Student: The target is a BON domain-containing protein from Rhizobium: MVFKPGTFFGEQPEIEVEFKNHAKLEEDIANALAVAGGIDAADVNVTVDGAGVVLSGSVATQEEIARATAVAEAISGTHPVRNDIAIG

The starting design is an 84-residue minibinder: SARRMRLKRKIRKNIGELLEVLESDDYSPEERKEEVKRLLNMIVQDGIKLNASLAYAFRKEADAVDLKELPRVLRAFLAKVEAQ

The predicted pose of the binder on its target:
């Protein structure tokens, strides 16, 4: 979707559409983590790029890492999920 | 709650950094663009964790204004965050 001709930052409409789609997926995963029970996701960050979804930051327990990964996988569609979360 | 207070502190810190990026002479145009994108994404993600509808409204307005207006939008959002 080419939605912003000559956008504020760029001249590459396909890159901007991909960036916004990635931002939307990041936000959807962040929201799902926020409403999921059993996770304190305040320090979990979600990054989406062409290679997939990366979860980073920290949680208190290994069980929370597994749950956060499962939540992200349920939403990521075709994007693989990589878990870089530390126990903090 | 402790979780809510941590989220507010993170948002406050990142809004402060973004205001500095917008007002500082230390950034090239390319560096500023990248820092603005990075900090906005972090602010929105934390905002969603705090109050999703508030955060989505902020993202919509932040995407709609130019860089000169963004400080006003950021300060308004911070006030709403602090009231959470």

Where do they meet?

Tutor: Binder helix 1 faces a target loop carrying Asp40, Ala42 and Asp43. Helices 2 and 3 meet the target helix around Glu27, and helix 2 also reaches Val46 in a target strand. All structures and binding outcomes here are computed, not measured. Each mutant alters the best binder so far, the template.

Student: Is tyrosine 56 to threonine better, worse or the same as the template?

Tutor: Predicted worse. Tyr56 grazes target Glu27, Asp28 and Asn31. The mutant has no reliable placement, which those light contacts hardly explain.

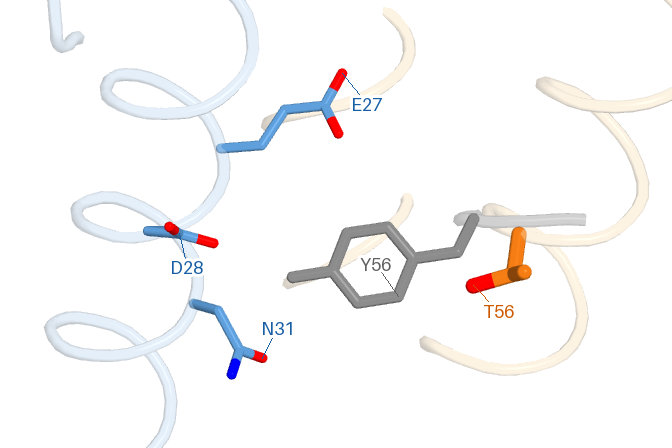
Tyrosine 56 (gray) to threonine (orange), with target Glu27, Asp28 and Asn31 (blue). Dashes in these pictures mark polar contacts in a single prediction; some don't hold up in repeat predictions, and the text doesn't count them.

Student: With glutamine 45 to leucine, does the binder hold on differently?

Tutor: Yes, it is predicted to lose hold, and its position becomes uncertain. Gln45 rests against target Ala30 and Val46 and hydrogen-bonds to the Val46 backbone. Leucine's side chain cannot make that bond, a likely cause.

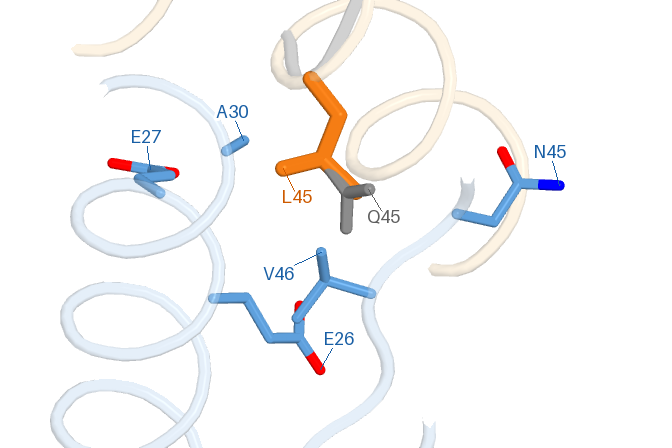
Glutamine 45 to leucine, overlaid on the earlier pose, with target Ala30 and Val46.

Student: Is lysine 33 to alanine an upgrade?

Tutor: No, a predicted sideways move, so lysine stays. Neither residue touches the target consistently here.

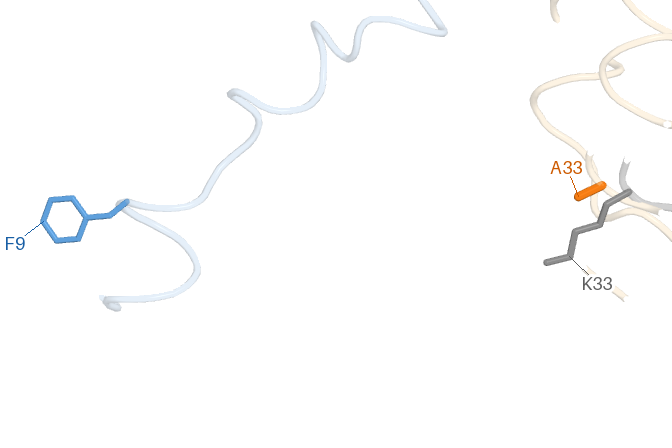
Lysine 33 to alanine, with target Phe9.

Student: How does arginine 3 to serine compare?

Tutor: Far better in the prediction, making it the template. A salt bridge to target Asp40 becomes a hydrogen bond, while binder Lys49 loses its bond to the target's Ala42 backbone. A small polar group may fit this loop more easily, though the contacts don't explain so large a gain.

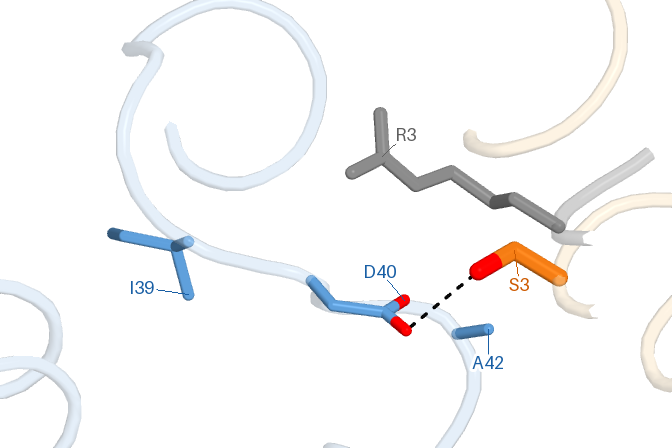
Arginine 3 to serine, with target Ile39, Asp40 and Ala42.

Student: Does arginine 59 to histidine alter the hold?

Tutor: Yes, the modelled hold is far weaker. The salt bridge to target Glu27 becomes a hydrogen bond. Shorter, mostly neutral histidine probably complements that acid poorly.

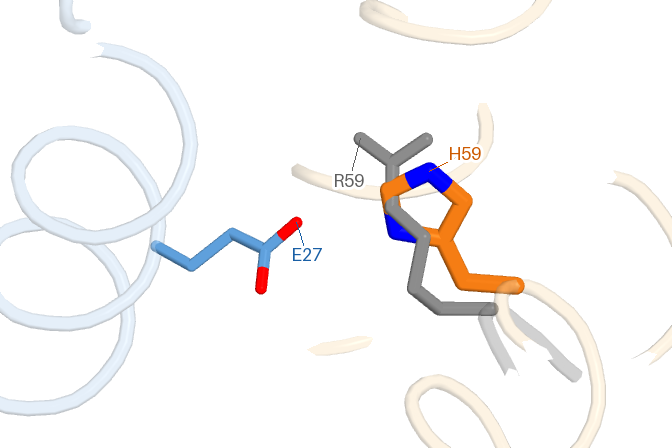
Arginine 59 to histidine, with target Glu27.

Student: Is leucine 7 to isoleucine, with arginine 72 to lysine, an upgrade?

Tutor: No, a predicted downgrade. Position 7 still touches target Ala42, and neither residue at 72 makes lasting contact. Binder Arg6 loses its bridge to target Asp40, while Lys49 regains its bond to Ala42 but leaves target Ala34. Neither change can be blamed alone.

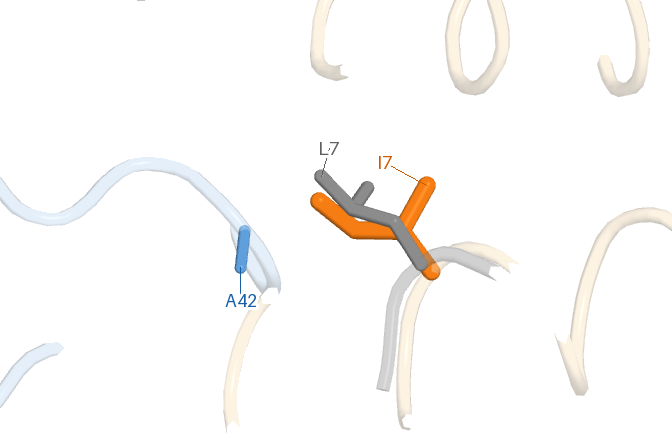
Leucine 7 to isoleucine, with target Ala42.

Student: Is tyrosine 56 to arginine better, worse or the same?

Tutor: Predicted better, and it joins Ser3 in the template. Where tyrosine brushes target Glu27 and Asn31, arginine forms salt bridges with Glu27 and Asp28. These apparently outweigh the nearby positive charge of target Lys24 and binder Lys49's lost packing against Ala42.

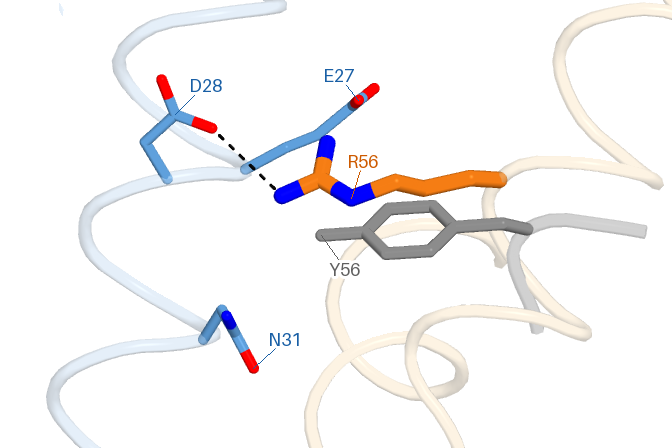
Tyrosine 56 to arginine, with target Glu27, Asp28 and Asn31.

Student: If we change leucine 7 to methionine, is the hold different?

Tutor: Yes, it is predicted to fall sharply. Both residues lie against target Ala42, so the contacts leave this unexplained.

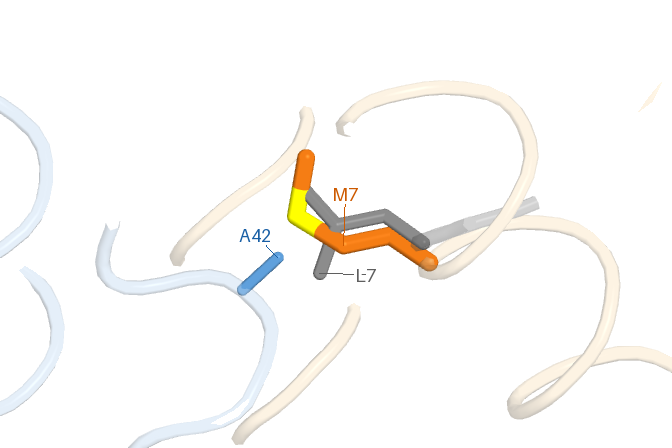
Leucine 7 to methionine, with target Ala42.

Student: Is arginine 6 to leucine, plus alanine 64 to serine, an upgrade?

Tutor: No, a large computed downgrade. Arg6 bridges target Asp40 and Asp43, whereas leucine only skims Ala42 and Asp43. Position 64 has no stable contact either way. The binder shifts, and its Gln45 leaves target Ala30. Lost charge pairing is plausible, but the changes aren't separated.

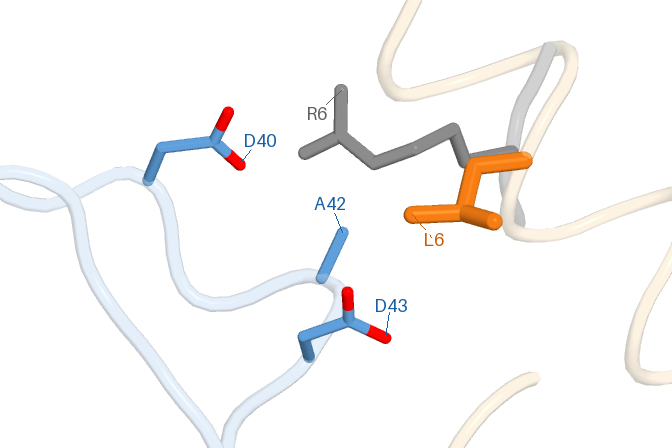
Arginine 6 to leucine, with target Asp40, Ala42 and Asp43.

Student: How does valine 44 to isoleucine compare with the template?

Tutor: Predicted worse. Both sit against target Glu27, and binder Arg59 gains packing there too. The extra methyl may crowd this spot, but the contacts show no clear cause.

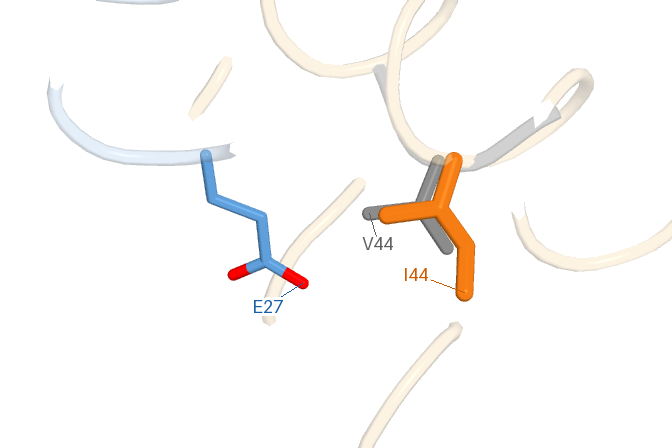
Valine 44 to isoleucine, with target Glu27.

Student: Does arginine 59 to asparagine affect the hold?

Tutor: Yes, the expected hold is much weaker. The bridge to target Glu27 again becomes a hydrogen bond, and a new bond from binder Asn41 to target Glu26 doesn't compensate. As with histidine, reach and positive charge seem to be missing.

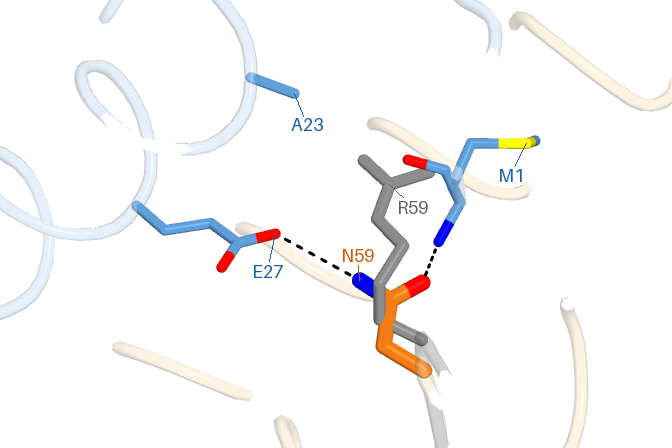
Arginine 59 to asparagine, with target Met1, Ala23 and Glu27.

Student: Is isoleucine 48 to valine an upgrade?

Tutor: No, it is predicted to be about level, so isoleucine stays. The binder shifts, yet the smaller hydrophobic side chain still meets target Glu27, Ala30 and Asn31.

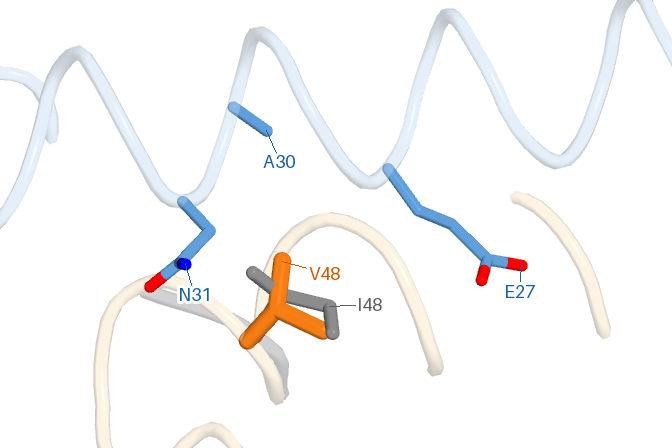
Isoleucine 48 to valine, with target Glu27, Ala30 and Asn31.

Student: Is arginine 6 to methionine, with asparagine 41 to glutamate, better, worse or the same?

Tutor: Predicted far worse, with no dependable placement. Methionine cannot replace Arg6's bridges to target Asp40 and Asp43. Asn41 lightly touches target Ala23 and Glu26, and the latter could repel glutamate. Either change might be responsible.

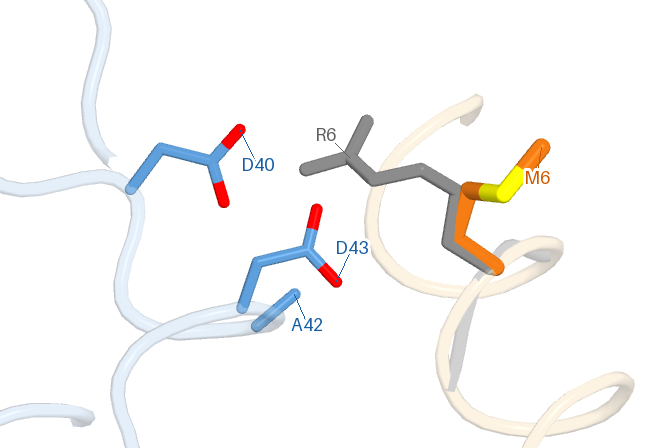
Arginine 6 to methionine, overlaid on the earlier pose, with target Asp40, Ala42 and Asp43.

Student: With lysine 33 to arginine and aspartate 63 to glutamate, does it hold differently?

Tutor: Yes, it is modelled as losing hold. In this template, Lys33 touches target Phe8 and bridges Glu11; arginine instead lies against Phe9, and the binder moves. Neither residue at 63 engages steadily. The lost bridge may matter, though the pairing leaves that open.

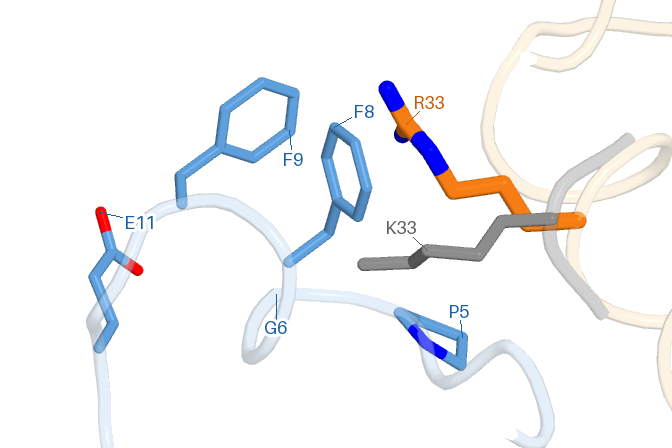
Lysine 33 to arginine, with target Phe8, Phe9 and Glu11.

Student: Is isoleucine 48 to threonine an upgrade?

Tutor: No, a predicted downgrade. Threonine keeps target Asn31 but loses Glu27 and Ala30, and binder Arg56 loses its bridge to target Asp28. Since similarly sized valine is tolerated, polarity is the likely problem.

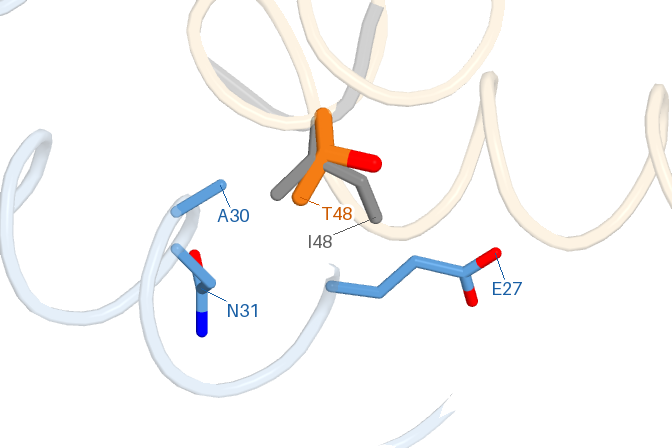
Isoleucine 48 to threonine, with target Glu27, Ala30 and Asn31.

Student: How does lysine 37 to arginine, with methionine 42 to glutamine, compare?

Tutor: Predicted better, so both enter the template. Position 37 trades a salt bridge with target Glu11 for packing against Phe19. Met42 has no regular partner, whereas Gln42 hydrogen-bonds to target Asn45. Arginine's flat end suits aromatic rings and amides pair well, so either could contribute.

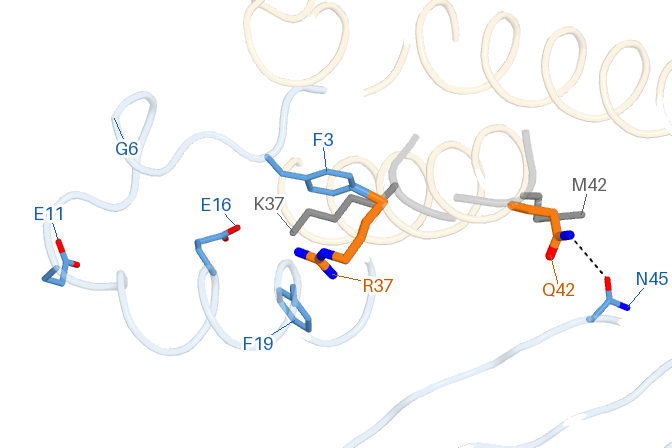
Lysine 37 to arginine and methionine 42 to glutamine, with target Glu11, Phe19 and Asn45.

Student: Do glutamine 42 to proline and aspartate 46 to proline alter the hold?

Tutor: Yes, the predicted hold weakens. Gln42's bond to target Asn45 and Asp46's faint contact with target Ala42 vanish. The binder shifts: its Arg37 leaves Phe19, and its Lys10 loses a bond to the Ala42 backbone while gaining packing against Asp43. The prolines probably distort helix 2.

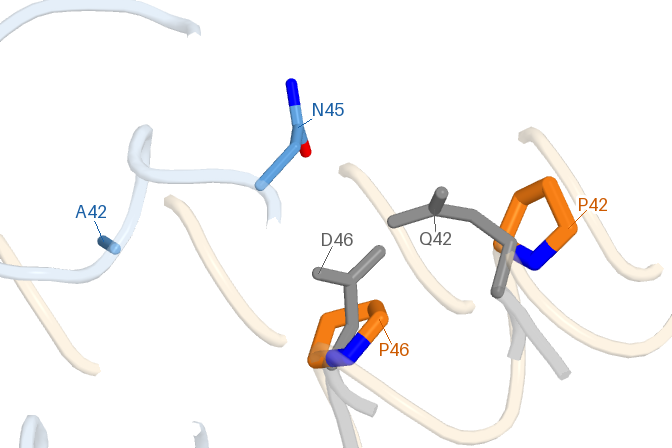
Glutamine 42 to proline and aspartate 46 to proline, with target Ala42 and Asn45.

Student: Which design is best overall?

Tutor: The one carrying Ser3, Arg37, Gln42 and Arg56: SASRMRLKRKIRKNIGELLEVLESDDYSPEERKEEVRRLLNQIVQDGIKLNASLARAFRKEADAVDLKELPRVLRAFLAKVEAQ

It is predicted to bind far better than the start, with a confidently modelled interface.

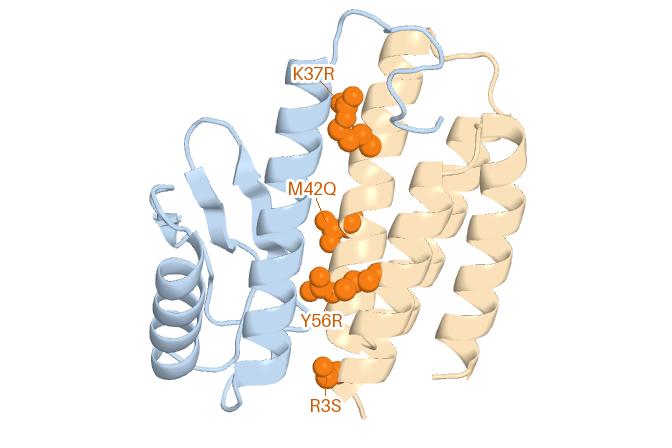
The final complex, with the target pale blue, the binder pale orange and the changed side chains as orange spheres.

Student: What does this target want from a binder?

Tutor: The predictions favor positive side chains facing its acids: binder Arg6 at Asp40 and Asp43, Arg59 at Glu27, and Arg56, which in the final model bridges only Asp28. Position 3 is the exception, preferring small, polar serine.

They also favor the binder's Gln45 bonding to the target backbone, Leu7 and Val44 for packing, hydrophobic isoleucine or valine at 48, and Arg37 together with Gln42. Binder Lys10 and Lys49 add backbone bonds, though no mutant tests them. The predictions argue against neutral replacements for Arg59 and probably Arg6, methionine at 7, isoleucine at 44, leucine at 45, threonine at 48 or 56, and paired prolines in helix 2.